Researcher: A helical proline, flanked by glutamate and leucine, marks this site on the HigA family addiction module antidote protein from Hyphomicrobiales. The binder is a nanobody.

The target sequence is: MTISKSPAIHPGEILRQLYLEPLDMSPYALAKHLNIPRTRIERIVTEKLGITADTALRLAKLFKTTPEYWLNLQNAFDIKSAVAVLEADLANIKELEAA

The starting nanobody is: EVQLLESGGGEVQPGGSLRLSCAASGFTISKYYMHWYRQAPGKQREWVSTINKYGLTNYASSVKGRFTISRDNAKNTLYLQMSSLRAEDTAVYYCAKIENSGPLGRKSRYWGQGTLVTVKP

A model of the two together, with the target as the first chain:
């Protein structure tokens, strides 16, 4: 499996750039639409909190996406971020030998 | 100086196609989110489509599947390919650049002069 060397893209940047900013929607307004605390949205858009299944389902309903759209962005971010930290440790793991 | 110049508008029949262009100068479009908006007579300006600096796109539900945003970084030009045009698509179309001072910061919006699209009844 080859992991891209490009920067990890936090899903909060995508939410901000492709949804909130084009619609001139504040994090406060989004939180009201989603019936969740404003601080959850603020942490997501400032890239301090990831997108959980709960948040993904709410975003999918509001923006007419799939929940997987948001969760796949989160997974890609997590993998890229983890590879950058774990590269040396992963090199020490030997592949299992087939019989 | 940021400048955005739209072109490619005109009259078309329902079901027709047009490609709008937005020539940008004073900045590099690949480093910014770029947008298309439109304003029909007597209505508020509404968002149509966005492409971000990573090439990810989003569309208003009224145009999804019919319009495609793209850019040519070598020509510093943004495009909107419109197909299956309807009378309700009649509007002045604007290219826009948005700058932010941070994720929760102040927004500055830069607009072009617009190009008129008329879909004949």

How do they meet?

Modeller: Every structure and outcome here is a computed estimate that only experiments could confirm. Numbering is sequential along each chain, with no antibody scheme. The target's Pro22 lies against the binder's Trp47 and Thr50, and its backbone accepts a hydrogen bond from framework Tyr37. Among the binder's loops, CDR1 meets target Gln17, CDR2 covers target residues from Ile9 to Pro22, and CDR3 reaches target Arg16, Glu21, Asp24 and Thr46. Each mutant is made from the incumbent, the best design so far, and compared with it.

Researcher: What do Thr50Glu and Tyr54Lys do in CDR2?

Modeller: Computed binding goes down sharply. Thr50 rests against target Leu18 and Pro22, while Tyr54 touches target Ile9 and hydrogen-bonds to Glu13. The mutant has no reliable placement. Burying a charge at position 50 may be costly, but the two effects cannot be separated.

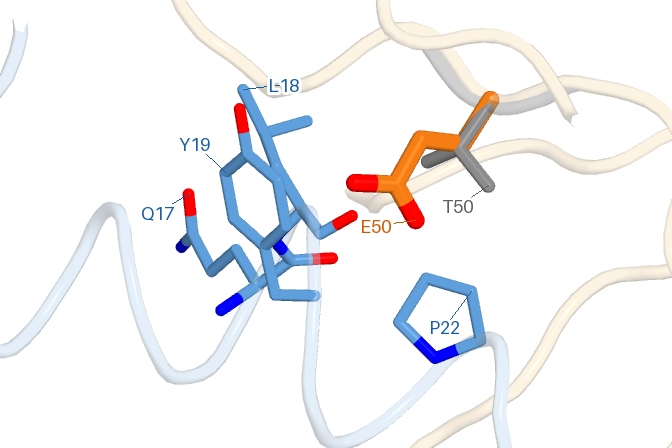
Thr50Glu is overlaid on the incumbent's pose, with the old side chain gray, the new one orange, and target Gln17, Leu18, Tyr19 and Pro22 blue. Here and below, any dashes link polar atoms that lie close in one sampled model; the text counts only contacts that most of the models share.

Researcher: And Pro103Asp, in CDR3?

Modeller: It ranks far worse. The proline nestles against target Arg16 and Thr46, and with aspartate the binding geometry becomes uncertain. A nearby arginine might seem to invite an acid, but proline's nonpolar ring or its restraint on the loop probably matters more.

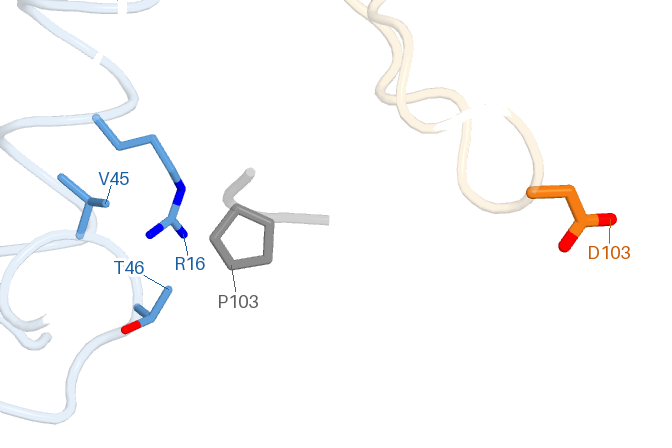
Pro103Asp is overlaid on the incumbent's pose beside target Arg16, Val45 and Thr46.

Researcher: What about His35Trp in CDR1 with Asn52Phe in CDR2?

Modeller: Predicted binding is much weaker. His35 only grazes target Pro22, as Asn52 does target Ile14 and Leu18. Light contact need not mean spare room, and the larger rings together may crowd the interface, though there is no dependable structure to check.

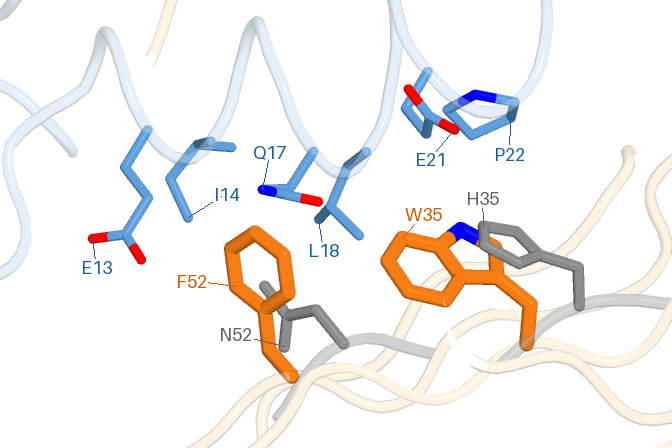
His35Trp and Asn52Phe appear with target Ile14, Leu18, Glu21 and Pro22.

Researcher: How do Thr57Leu and Asn58Trp fare in CDR2?

Modeller: They score far below the incumbent. Thr57 hardly reaches target Leu18, whereas Asn58 hydrogen-bonds to that residue's backbone and lies against it and Tyr19. The mutant cannot be placed with confidence. A rigid tryptophan may fail to reproduce that bond, but the leucine could contribute too.

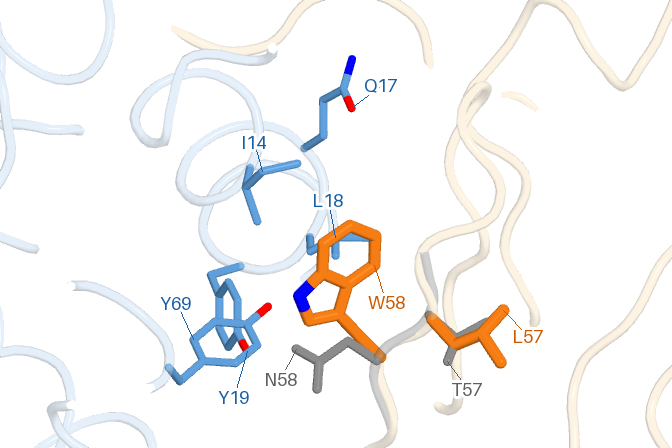
Thr57Leu and Asn58Trp are overlaid on the incumbent's pose near target Leu18, Tyr19 and Tyr69.

Researcher: What does Pro103Tyr do in CDR3?

Modeller: It is computed to be unfavorable. No trustworthy arrangement replaces proline's contacts with target Arg16 and Thr46. The penalty is smaller than with aspartate, perhaps because tyrosine offers some nonpolar surface, although neither restrains the backbone as proline does.

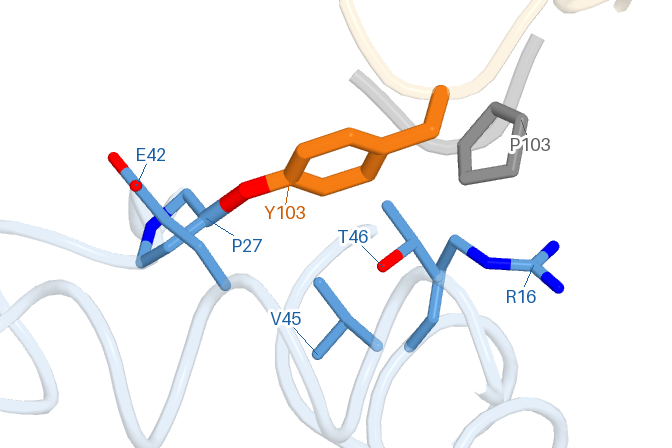
Pro103Tyr is shown with target Arg16, Glu42, Val45 and Thr46.

Researcher: And His35Trp in CDR1 with Arg109His in CDR3?

Modeller: Computed binding is about unchanged, so the incumbent stays. Trp35 now leans on target Glu21 and Pro22, and binder Tyr33 gains a hydrogen bond to the target's Gln17 backbone. However, His109 loses arginine's salt bridge to target Asp24 and its bond to the Glu21 backbone, while binder Tyr37 loses its bond to target Pro22 and binder Thr50 its contact there. Gains and losses may cancel.

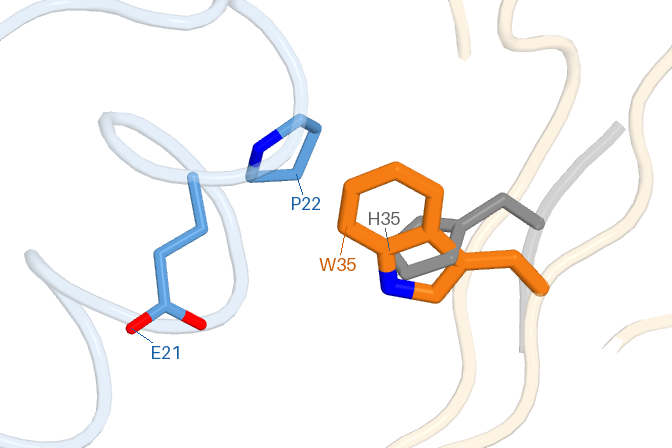
His35Trp is shown beside target Glu21 and Pro22.

Researcher: What happens with Glu99Ser and Gly102Ser in CDR3?

Modeller: Predicted binding is stronger, and this mutant becomes the incumbent. Neither position keeps a steady hold on the target before or after, so direct contacts don't explain it. Removing an acid near an acidic surface could help, as could replacing a flexible glycine.

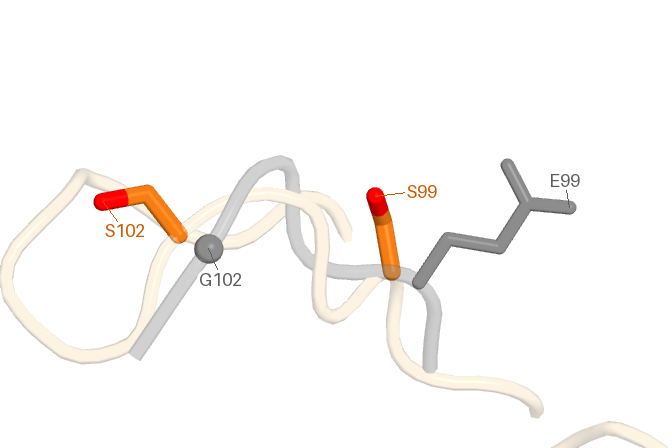
Glu99Ser and Gly102Ser are shown with no target residue close enough to draw.

Researcher: How about Thr50Gln in CDR2 with Lys107Arg in CDR3?

Modeller: That pair ranks far worse. In the incumbent, Thr50 meets target Leu18 and Pro22, and Lys107 lies along target Glu21 and forms a salt bridge with Asp24. The mutant's placement is unresolved. Both longer replacements at position 50 accompany large losses, suggesting tight space, but neither occurs alone.

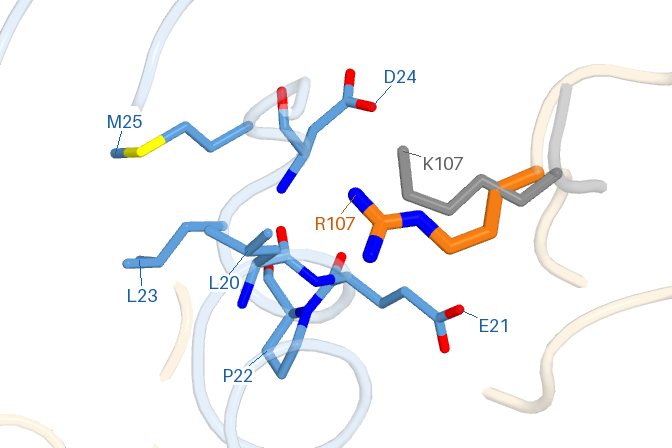
Lys107Arg is overlaid on the incumbent's pose near target Glu21, Pro22 and Asp24.

Researcher: What does Leu104His do in CDR3?

Modeller: Computed binding goes down. Leucine touches target Glu42 and Thr46, while histidine keeps only Thr46, and binder Arg109 loses its salt bridge to target Asp24. The flat, more polar ring may fit this helix less well and shift the loop.

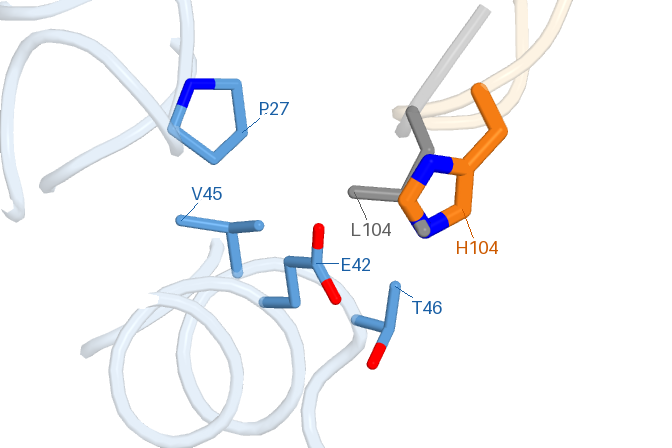
Leu104His appears with target Pro27, Glu42, Val45 and Thr46.

Researcher: And Asn58Arg, in CDR2?

Modeller: It scores far above the incumbent and is carried forward. Like asparagine, arginine hydrogen-bonds to the target's Leu18 backbone and lies against Leu18 and Tyr19, while binder Thr50 loses contact with target Pro22. Those contacts don't account for the gain. Arginine's reach and flat guanidinium group may make the same interactions with better geometry.

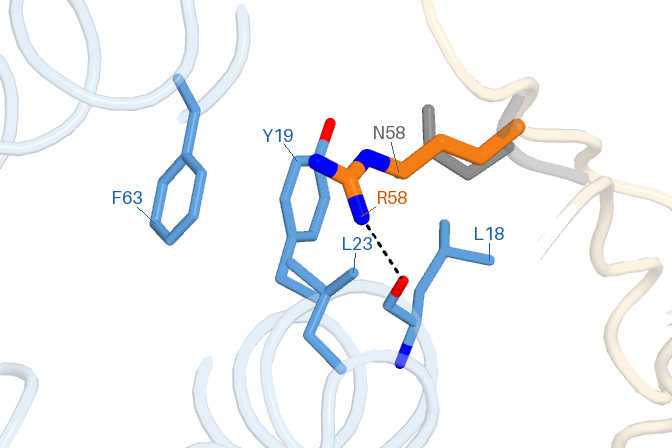
Asn58Arg is shown with target Leu18, Tyr19, Leu23 and Phe63.

Researcher: What about Arg58Leu in CDR2 with Arg109Gly in CDR3?

Modeller: Predicted binding is far weaker, with no reliable complex. Leucine's side chain cannot donate Arg58's hydrogen bond to target Leu18. Glycine cannot replace Arg109's bond to the target's Glu21 backbone or its salt bridge to Asp24. Either loss could matter.

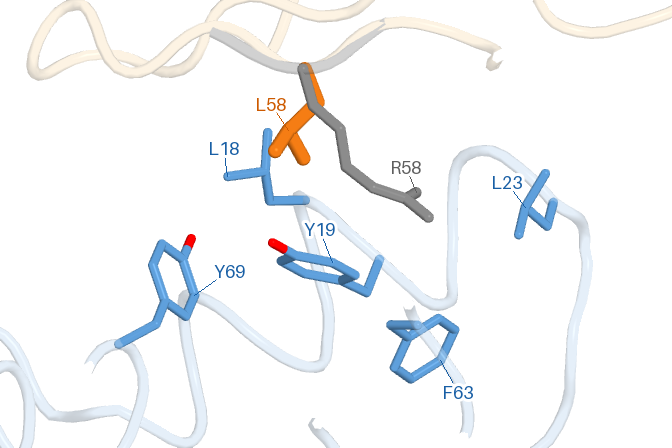
Arg58Leu is overlaid on the incumbent's pose beside target Leu18, Tyr19, Leu23 and Phe63.

Researcher: How do Asn52Ser and Tyr54Glu fare in CDR2?

Modeller: Computed binding goes up, and both join the incumbent. Asn52 only brushes target Ile14, and Ser52 has no lasting contact. Glu54 still touches target Ile9, but trades tyrosine's hydrogen bond to Glu13 for a like charge close to it. That should repel, so the contacts don't explain the gain. The smaller serine might relieve crowding, but neither mutation can take the credit alone.

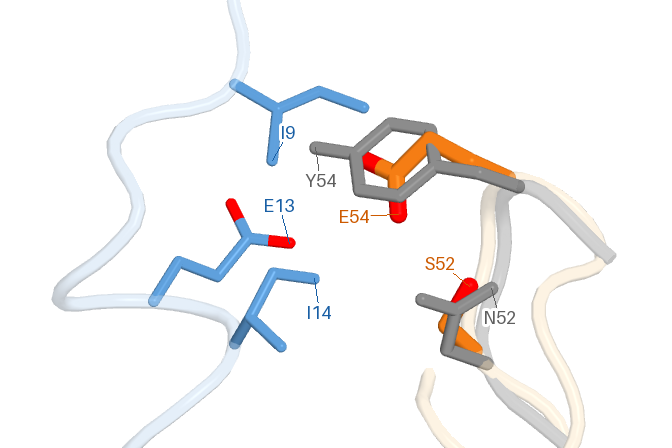
Asn52Ser and Tyr54Glu appear with target Ile9, Glu13 and Ile14.

Researcher: What happens with Tyr33Leu in CDR1 and Asn100Ser in CDR3?

Modeller: The pair is computed to be strongly unfavorable. In the incumbent, Tyr33 spans target Glu13, Gln17 and Leu18 and hydrogen-bonds to Glu13, but leucine reaches only Gln17. Ser100 loses asparagine's hydrogen bond to target Glu21. Both replacements seem too short, and a new contact between binder Leu56 and target Leu18 does not compensate.

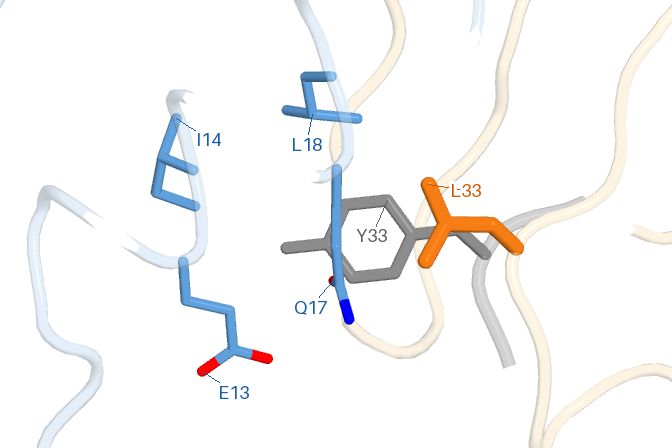
Tyr33Leu is shown with target Glu13, Ile14, Gln17 and Leu18.

Researcher: And Arg58Asn, returning that CDR2 position to its starting residue?

Modeller: It ranks worse. Asparagine keeps the backbone bond and the contacts with target Leu18 and Tyr19. Elsewhere, binder His35 and Tyr37 lose their hold on target Pro22, including Tyr37's hydrogen bond. In this background, arginine may help seat the neighboring surface.

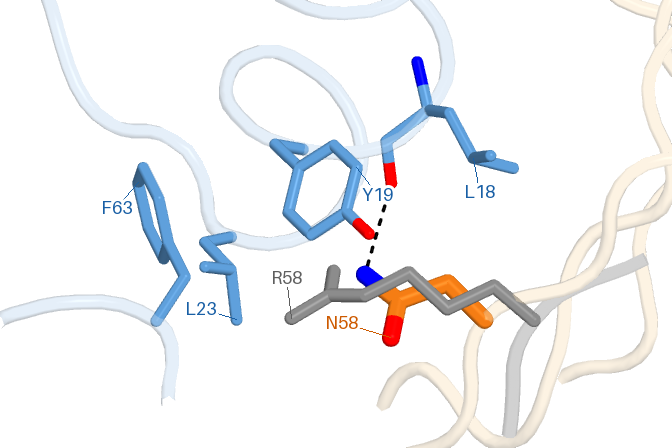
Arg58Asn appears beside target Leu18, Tyr19, Leu23 and Phe63.

Researcher: What do Asn100His and Lys107Gln do in CDR3?

Modeller: They score about level with the incumbent and are not kept. His100 preserves the hydrogen bond to target Glu21 and adds one to Arg16, while Gln107 lies against target Glu21 as lysine does. Both positions seem to tolerate these polar substitutes, though the extra bond brings no clear net gain.

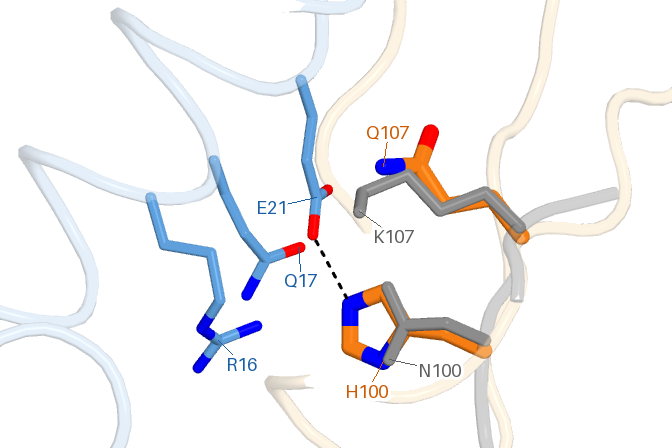
Asn100His and Lys107Gln are shown with target Arg16, Gln17 and Glu21.

Researcher: How about Glu54Ser with Arg58Pro in CDR2?

Modeller: Computed binding goes down steeply, and the docking becomes uncertain. Serine removes the acid beside target Ile9 and Glu13, which might ease repulsion. Proline, however, cannot donate arginine's hydrogen bond to target Leu18 and may distort the binder's backbone. The pairing leaves the cause open.

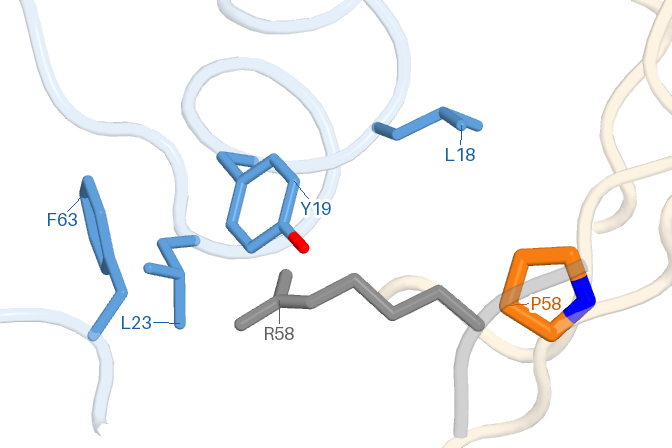
Arg58Pro is shown near target Leu18, Tyr19, Leu23 and Phe63.

Researcher: And Arg58Lys in CDR2 with Arg109Leu in CDR3?

Modeller: This mutant scores far below the incumbent, with no dependable placement. Lysine keeps the charge but lacks the guanidinium that may suit target Leu18 and Tyr19. Leucine cannot make Arg109's polar links to target Glu21 and Asp24, so lysine cannot be judged alone.

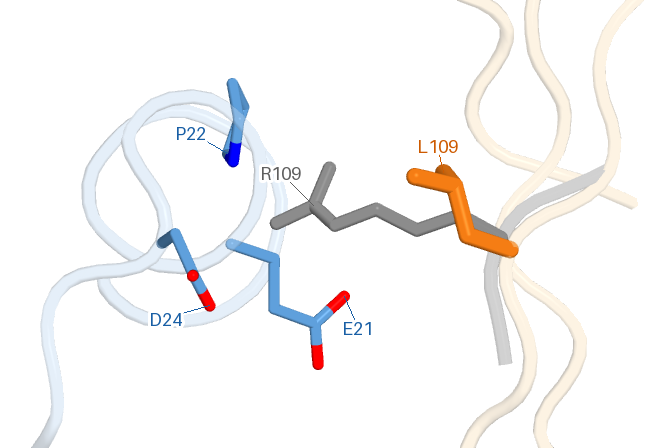
Arg109Leu is overlaid on the incumbent's pose beside target Glu21, Pro22 and Asp24.

Researcher: Which design ranks best overall?

Modeller: The one carrying Asn52Ser, Tyr54Glu, Asn58Arg, Glu99Ser and Gly102Ser. It ranks far better than the start, and its interface is predicted with confidence.

Its sequence is: EVQLLESGGGEVQPGGSLRLSCAASGFTISKYYMHWYRQAPGKQREWVSTISKEGLTRYASSVKGRFTISRDNAKNTLYLQMSSLRAEDTAVYYCAKISNSSPLGRKSRYWGQGTLVTVKP

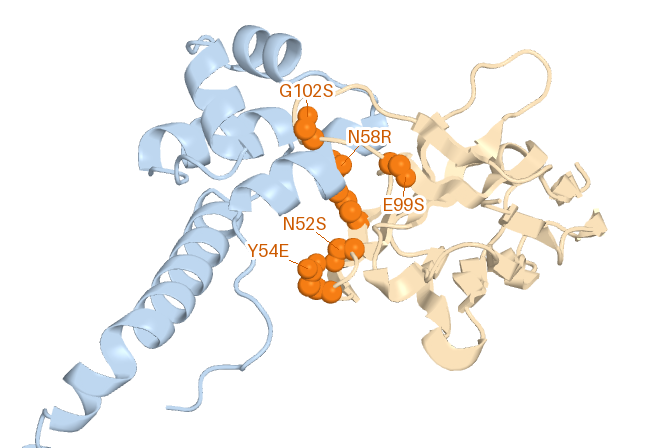
The final complex shows the target in pale blue and the binder in pale orange, with side chains that differ from the start as orange spheres.

Researcher: What does this target want from a binder?

Modeller: The predictions favor close cover of the target's Leu18, Tyr19 and Pro22, with hydrogen bonds to the backbone there. The clearest preference is arginine at binder position 58. Binder His35, Tyr37 and Trp47 surround the proline, a compact Thr50 meets target Leu18, and binder Tyr33 reaches across to target Glu13.

In CDR3, they favor nonpolar Pro103 and Leu104 against target Thr46, and a hydrogen-bond donor at 100 for target Glu21. Binder Arg109 pairs with target Asp24, although histidine there is tolerated alongside Trp35. Binder Ser99 with Ser102, and Ser52 with Glu54, are supported only as pairs.

The predictions argue against aspartate or tyrosine at 103 and histidine at 104. With less certainty, because the mutations come paired, they also disfavor longer polar side chains at 50, bulky rings at both 35 and 52, shortening 33 and 100 together, and replacing both Arg58 and Arg109.